# A nanobody against ribosomal protein L25

A glutamate near the N-terminus marked this site on 50S ribosomal protein L25 from a Gemmatimonadota bacterium. It lay in a strand, with a second glutamate nearby and a partly hydrophobic helix alongside. All structures and binding effects here were computed, not measured, and may be mistaken.

Target sequence: MTMEAKIDLETRTGSGKGGARRLRRTGRVPGVIYGGGGDNVLVSMQARETANLLRAVPVKETVFELSVDGGEVEHARIREVQVHPYRPELIHVDFLRVQPDAAGDD

Starting nanobody: QVQLVESGGGLVQPGRSLRLSCAASGYTVSLLPNAWYRQAPGKQRELVASISVSGITKYADSVKGRFTISRDNGKNTVYLQMNSLKPEDTAVYYCNVHNSRYWGQGTQVTVSS

Predicted complex (target, then binder):
Amino acid sequence: MTMEAKIDLETRTGSGKGGARRLRRTGRVPGVIYGGGGDNVLVSMQARETANLLRAVPVKETVFELSVDGGEVEHARIREVQVHPYRPELIHVDFLRVQPDAAGDD
Amino acid sequence: QVQLVESGGGLVQPGRSLRLSCAASGYTVSLLPNAWYRQAPGKQRELVASISVSGITKYADSVKGRFTISRDNGKNTVYLQMNSLKPEDTAVYYCNVHNSRYWGQGTQVTVSS
């Protein structure tokens, strides 16, 4: 059974390491959406809210509904989560676009 | 850590209304699907209402038109508005992150003259 979950994302400009560090200081986590034949989209998400969500769901078995800038939902799996080695802090999240109709019985 | 705490149950007369609340912590209610289940004595727990992450609601046939599931993101709380209550609605009501292991402890609703 595929768990459903939603993440509210905002587009961002790429600013290298300094920009990502500054973003995290404001309570947000950088990420990227890629695959599915579309362009890569640089995004950010609320750090605490996302960390709580990822602890609450079986991440590898979850198809996430991504709402970018309040727009239409895209579906993705999380490909990689970079986490701080000593603190439960998200560093970066990679989303791989998928089709929402994975064969599920219910 | 996900925690769900139900409140608002009680003893009411038939035809009256109750609103159940499910205070959630450890996650944001708008980001996961939520559900209300109930269990009457001697019966299996049954789904009463659910709300998907996109806001789509579903109801058991026995409560359609009488019950409404909703959520308040500002209070991180899921509600079940129960109107036109009947004796057969008597049960312990449980809040659940839908299709998950996360359950509240339940709140008793008794509909009796």

Numbering runs sequentially along each chain, not by an antibody scheme, and mutations always refer to the binder. At the outset, binder CDR1 spanned the target's strand and helix, CDR2 lay against target E4 and E65, and CDR3 reached target M1 and A56. Each mutant was built on, and compared with, the best design so far, called the current lead.

## CDR1 and CDR2 along the strand

The first mutant combined G26→S, L31→Y and L32→I in CDR1, and the result was a large predicted loss of binding. G26 had only grazed target N52, but L31 had made a backbone hydrogen bond with target K6 while resting against E49 and L53, and L32 had touched target A5, L53 and V57. The mutant could not be placed reliably. A larger ring or different branching may have fitted this surface poorly, though no mutation was isolated.

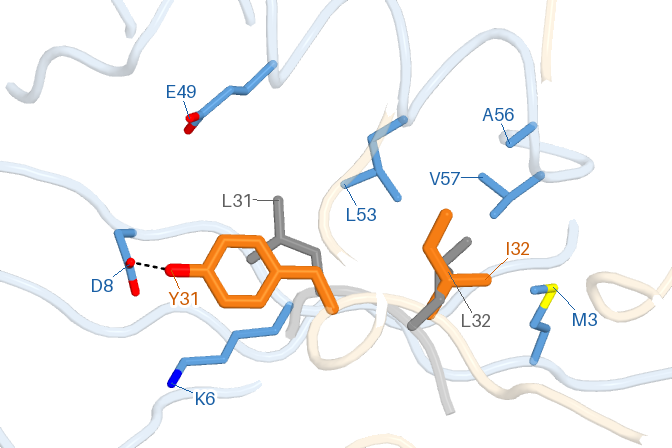
L31→Y and L32→I near target K6, E49, L53 and V57, with old side chains gray, new ones orange and target residues blue. The close-ups each come from a single predicted structure, whose polar contacts are dashed; the text goes by what most predictions agree on, which may be fewer bonds.

The modelled effect of S52→D with V53→T, both in CDR2, was sharply reduced engagement. S52 had brushed target E4. V53 had hydrogen-bonded to E4 through the backbone and leaned on target A5, K6 and E65. No dependable binding mode emerged. Aspartate brought negative charge toward a glutamate, but this pair could not separate its effect from the threonine's.

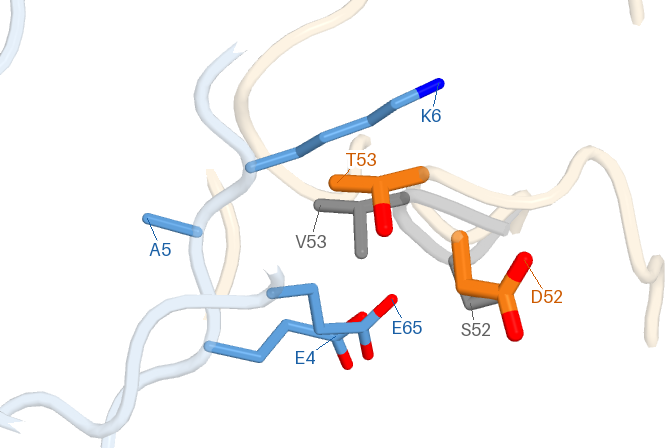
S52→D and V53→T, laid onto the earlier pose, beside target E4, A5, K6 and E65.

Given V53→K in CDR2 and V97→W and Y102→I in CDR3, predicted binding dropped steeply. V53 had sat against the target strand, V97 had skimmed target M3, and Y102 had covered target A56 and hydrogen-bonded to its backbone. The mutant found no clear position. Lysine might seem suited to the nearby glutamates, but it also approached target K6, and it came with added bulk at 97 and a lost hydroxyl at 102.

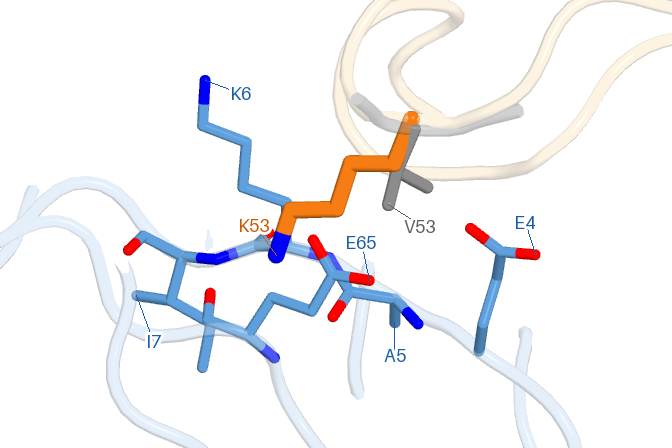
V53→K, superimposed on the earlier pose, with target E4, K6 and E65.

S52→D was computed to be strongly affinity-reducing. The serine's faint contact with target E4 gave way to a complex with no settled arrangement. Repulsion between the carboxylates was a plausible cause, and this mutation was enough to account for the second mutant's result. The starting design remained the current lead.

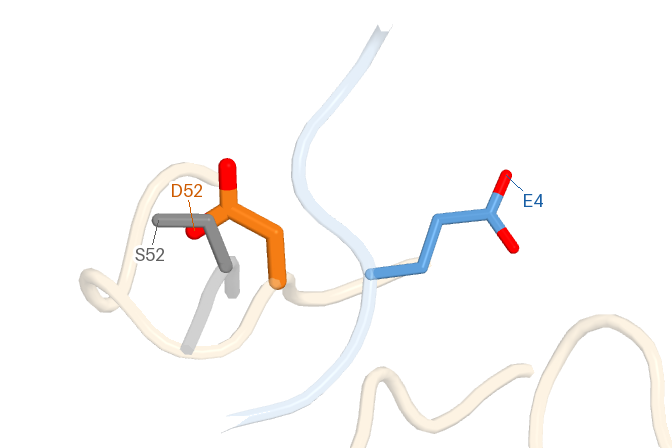
S52→D next to target E4.

## CDR3 and the ends of the site

With H98→A, N99→R and S100→G in CDR3, recognition was expected to improve. A98 settled against target M3, which histidine had hardly reached. R99 kept the asparagine's contact with target M1 and added a salt bridge to E4. G100 lost the serine's slight touch on M3, while binder R101 gained contact with target P58. Charge pairing offered an appealing explanation, although the smaller neighbours may also have helped the loop fit. All three mutations entered the current lead.

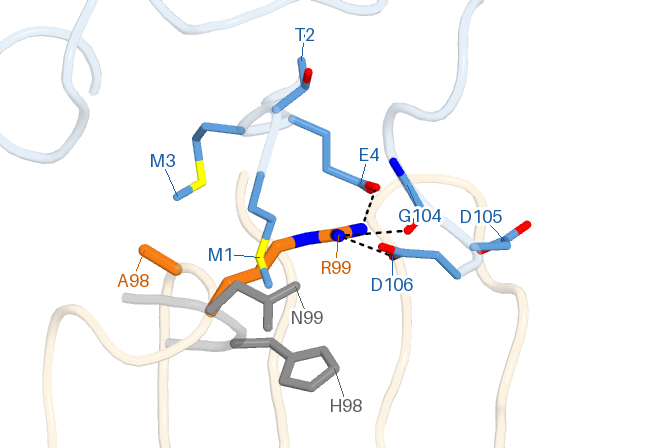
H98→A and N99→R beside target M1, M3 and E4.

Binding was next examined for T28→L and L32→Y in CDR1 with R101→M in CDR3, and the prediction was a heavy loss. T28 had hydrogen-bonded to target E49, L32 had lain against target A5 and L53, and R101 against target M3 and P58. No trustworthy complex formed. Leucine could not replace the hydroxyl at 28, and tyrosine may have crowded the hydrophobic patch, but their shares were unknown.

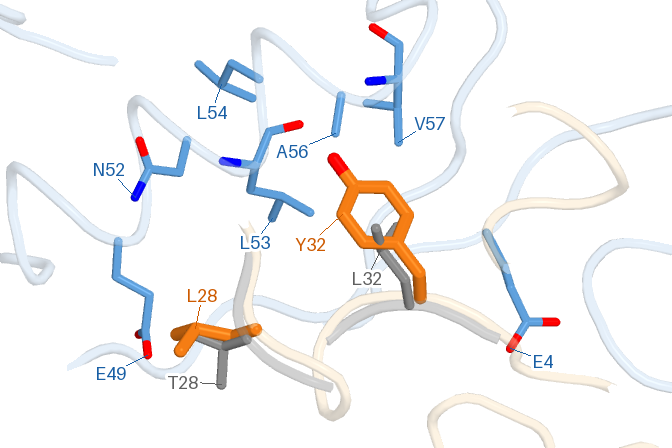
T28→L and L32→Y, placed on the earlier pose, near target E49, L53 and V57.

V53→A with S54→D in CDR2 greatly reduced modelled engagement. Alanine only skimmed target E4, K6 and E65, where valine had made close contact and a backbone hydrogen bond. D54 put a negative charge near target E65, which the serine had merely brushed. Lost packing and repulsion probably both contributed.

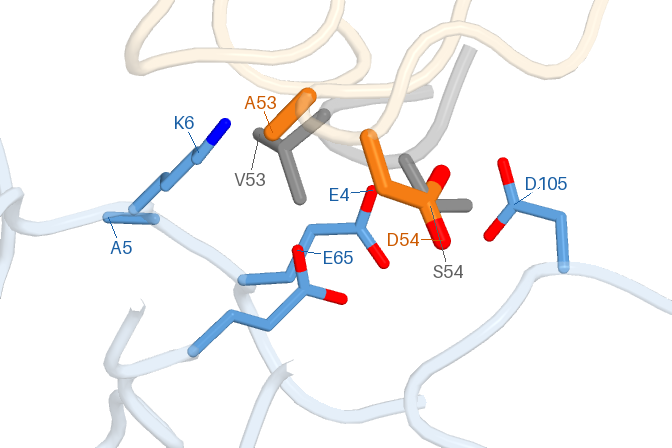
V53→A and S54→D facing target E4, K6 and E65.

Given Y102→D in CDR3, predicted binding fell sharply. Tyrosine had rested on target A56 and hydrogen-bonded to its backbone, whereas the mutant had no well-defined placement. A short, charged aspartate presumably could neither cover the alanine nor donate a hydrogen bond to a backbone carbonyl.

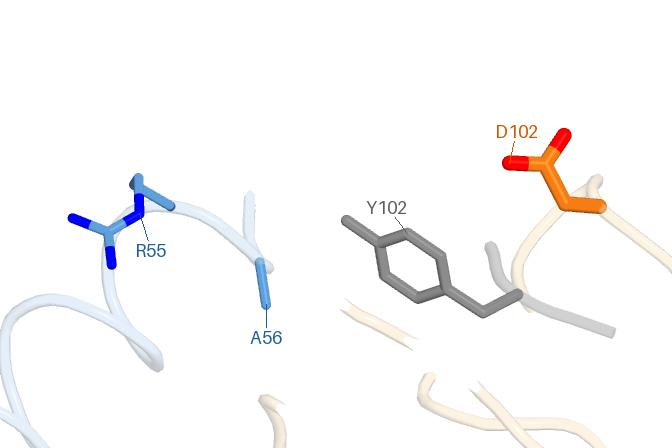
Y102→D, overlaid on the earlier pose, beside target R55 and A56.

## CDR2 beside the glutamates

N34→H in CDR1 with V53→T in CDR2 was computed to be affinity-enhancing. Position 34 made no lasting target contact before or after. T53 kept the backbone hydrogen bond to target E4 and the contact with K6, and added hydrogen bonds to E4 and E65. Elsewhere, binder R101 gained a hydrogen bond to the target A56 backbone, while R99 lost some packing against E4. Threonine, shaped like valine but bearing a hydroxyl, plausibly suited the acidic surroundings, though an indirect effect of H34 remained possible. Both mutations were carried forward.

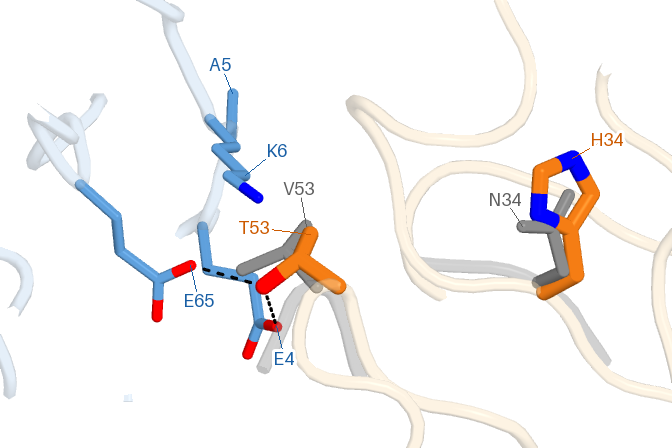
N34→H and V53→T, with target E4, K6 and E65.

With S52→I in CDR2, recognition was expected to improve. The serine had grazed target E4, and isoleucine made no persistent contact. Binder L32 regained a contact with target V57 seen in the starting design, while P33 drew back from E4 and T53 lost its hydrogen bonding to that glutamate. These contacts did not explain the gain; isoleucine may have supported the loop's shape. This mutant became the current lead.

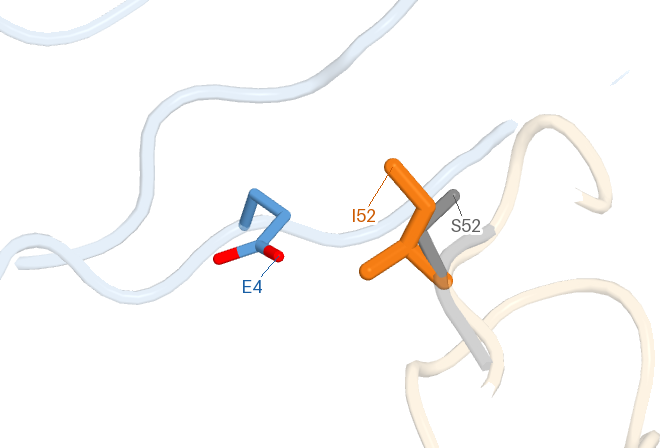
S52→I near target E4.

## CDR3 between the N-terminus and the helix end

For P33→T in CDR1 with R101→S and Y102→R in CDR3, the result was a large predicted loss. P33 had only just reached target E4. R101 and Y102 had both hydrogen-bonded to the target A56 backbone, with R101 also against P58. The mutant could not be positioned with confidence. Replacing both residues may have released this end of the interface, and losing proline may have loosened CDR1.

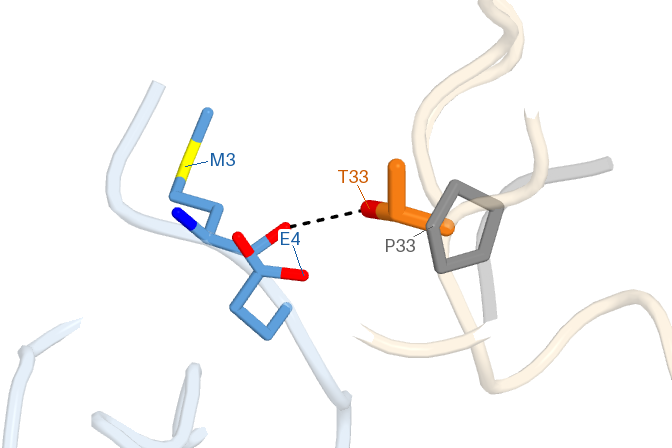
P33→T near target M3 and E4.

The modelled effect of T53→A, R99→S and R101→K was much weaker engagement. In the current lead, these residues had supplied the hydrogen bond to target E65, the salt bridge to E4 and a hydrogen bond to the A56 backbone, respectively. No reliable arrangement remained. Alanine and serine could not reproduce the first two, and lysine kept arginine's charge without its flat, hydrogen-bonding head.

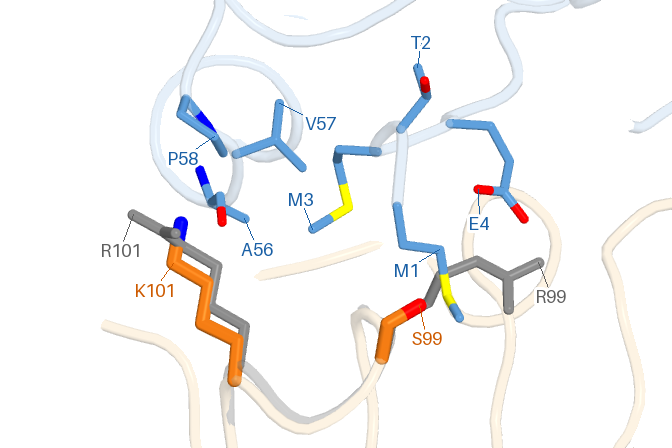
R99→S and R101→K, laid over the earlier pose, with target M1, E4, A56 and P58.

Given T28→P, T53→V and A98→L, one in each CDR, predicted binding dropped a long way. The threonines had hydrogen-bonded to target E49 and E65, and A98 had fitted against target M3. The mutant's placement was uncertain. Both hydroxyls were gone, and leucine may have been too large beside the methionine.

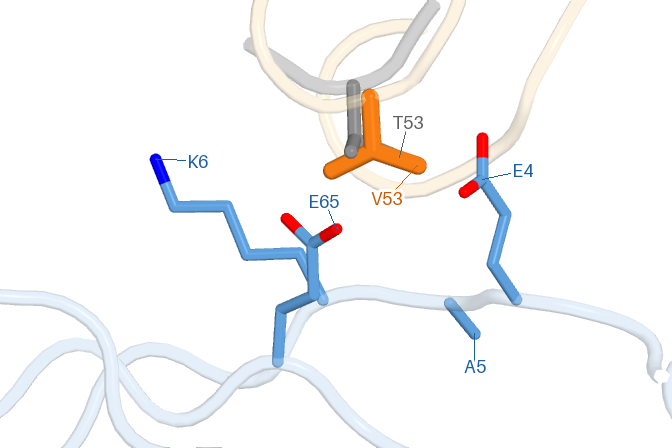
T53→V beside target E4, K6 and E65.

## The helix face and its neighbours

G26→D, Y27→F and L31→K in CDR1 were together computed to be strongly affinity-reducing. Position 26 still grazed target N52, while F27 lost the tyrosine's light contact there. K31 kept the backbone hydrogen bond with target K6 and formed a salt bridge with D8, but left E49 and L53. Binder V2 and L32 also lost target A56 and V57, respectively, although P33 moved against E4. The new salt bridge apparently did not repay the lost hydrophobic contact.

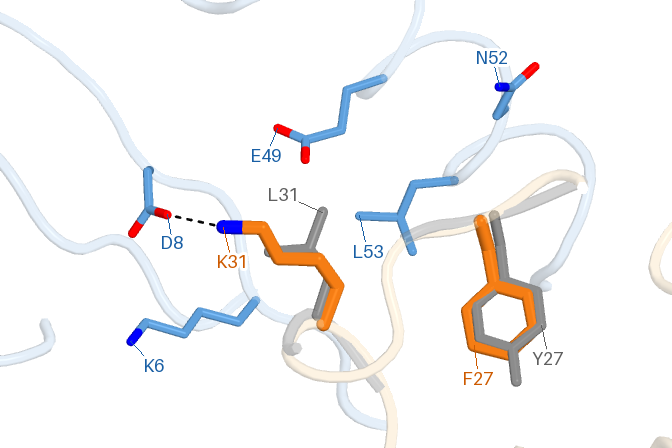
Y27→F and L31→K, with target K6, D8, E49, N52 and L53.

With A98→F and R101→E in CDR3, recognition was expected to deteriorate severely. A98 had touched target M3, and R101 had held target A56 and P58. No convincing complex emerged. Phenylalanine may have crowded M3, and glutamate's side chain could not donate arginine's hydrogen bond.

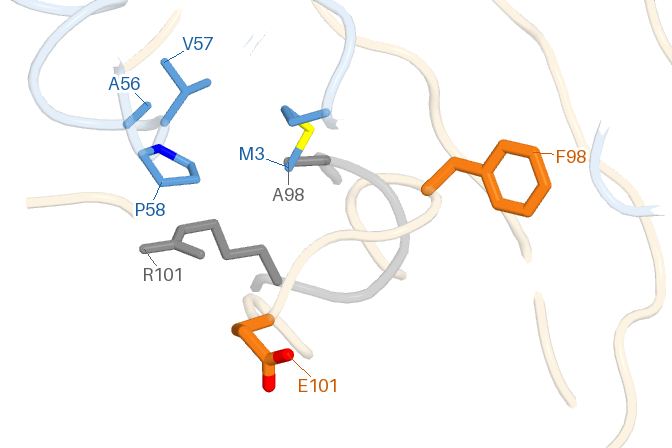
A98→F and R101→E near target M3, A56 and P58.

For R99→W with R101→F in CDR3, the predicted result was a major loss of binding. The arginines had engaged target M1 and E4 on one side and A56 and P58 on the other, and the mutant had no dependable position. Aromatic rings might have covered methionine and proline, but could not restore the salt bridge or, at 101, the hydrogen bond.

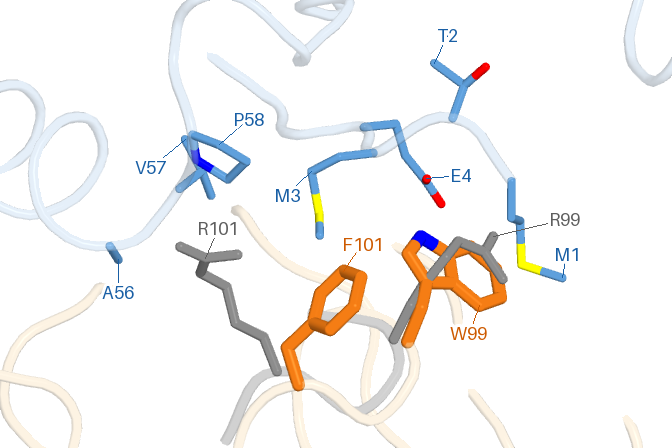
R99→W and R101→F, set onto the earlier pose, with target M1, E4, A56 and P58.

L31→F, T53→V and R99→N sharply reduced modelled engagement. F31 retained the leucine's contacts with target K6, E49 and L53. V53 touched target A5, K6 and E65 without the threonine's hydrogen bond, and N99 only skimmed the target's N-terminus, giving up the E4 salt bridge. Binder T28 also lost target E49, and V2 lost A56. The missing polar contacts plausibly mattered, though phenylalanine may have displaced its neighbours.

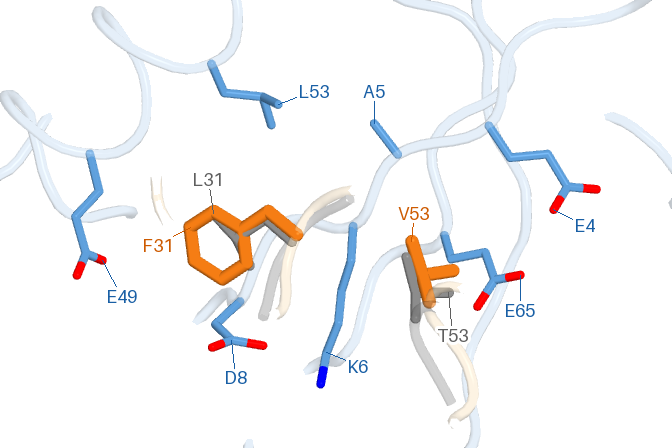
L31→F and T53→V, with target K6, E49, L53 and E65.

Given T28→S, T53→I and Y102→I, predicted binding dropped. S28 still hydrogen-bonded to target E49 and added a backbone bond. I53 lay against target E4, A5 and K6 but lost the bond to E65, while I102 touched target A56 without the tyrosine's hydrogen bond. Binder Q1, V2 and G26 picked up target N52, as V2 left A56 and L32 left V57. The new contacts seemed not to compensate, and the current lead stayed unchanged.

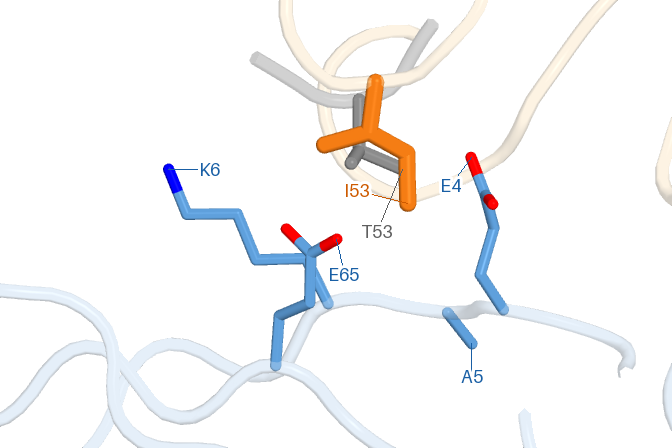
T53→I against target E4, A5, K6 and E65.

## The whole interface

The best design carried N34→H, S52→I, V53→T, H98→A, N99→R and S100→G. It was predicted to bind far better than the start, with a confidently modelled interface.

Final sequence: QVQLVESGGGLVQPGRSLRLSCAASGYTVSLLPHAWYRQAPGKQRELVASIITSGITKYADSVKGRFTISRDNGKNTVYLQMNSLKPEDTAVYYCNVARGRYWGQGTQVTVSS

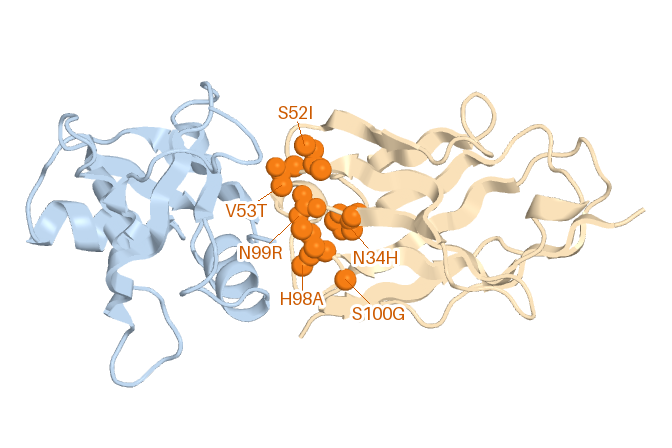
The final complex, with the target pale blue, the binder pale orange and side chains that differ from the start as orange spheres.

The predictions favored a hydrophobic centre bordered by polar contacts. Binder L31 and L32 covered target L53 and its neighbours, with L31 also pairing with the K6 backbone. The target's glutamates were best met by hydroxyls at binder 28 and 53, for E49 and E65, and by arginine at 99, for E4. A small residue at 98 suited target M3, and isoleucine was preferred at 52 despite making no steady contact. Binder R101 and Y102 secured the target A56 backbone, with V2 alongside.

The predictions disfavored acidic residues at binder 52 and 102, and probably at 54. They also argued against shrinking 53, enlarging 32 or 98, replacing either CDR3 arginine, or trading the helix contact at 31 for a salt bridge, although these lessons came from combined mutations and were less certain.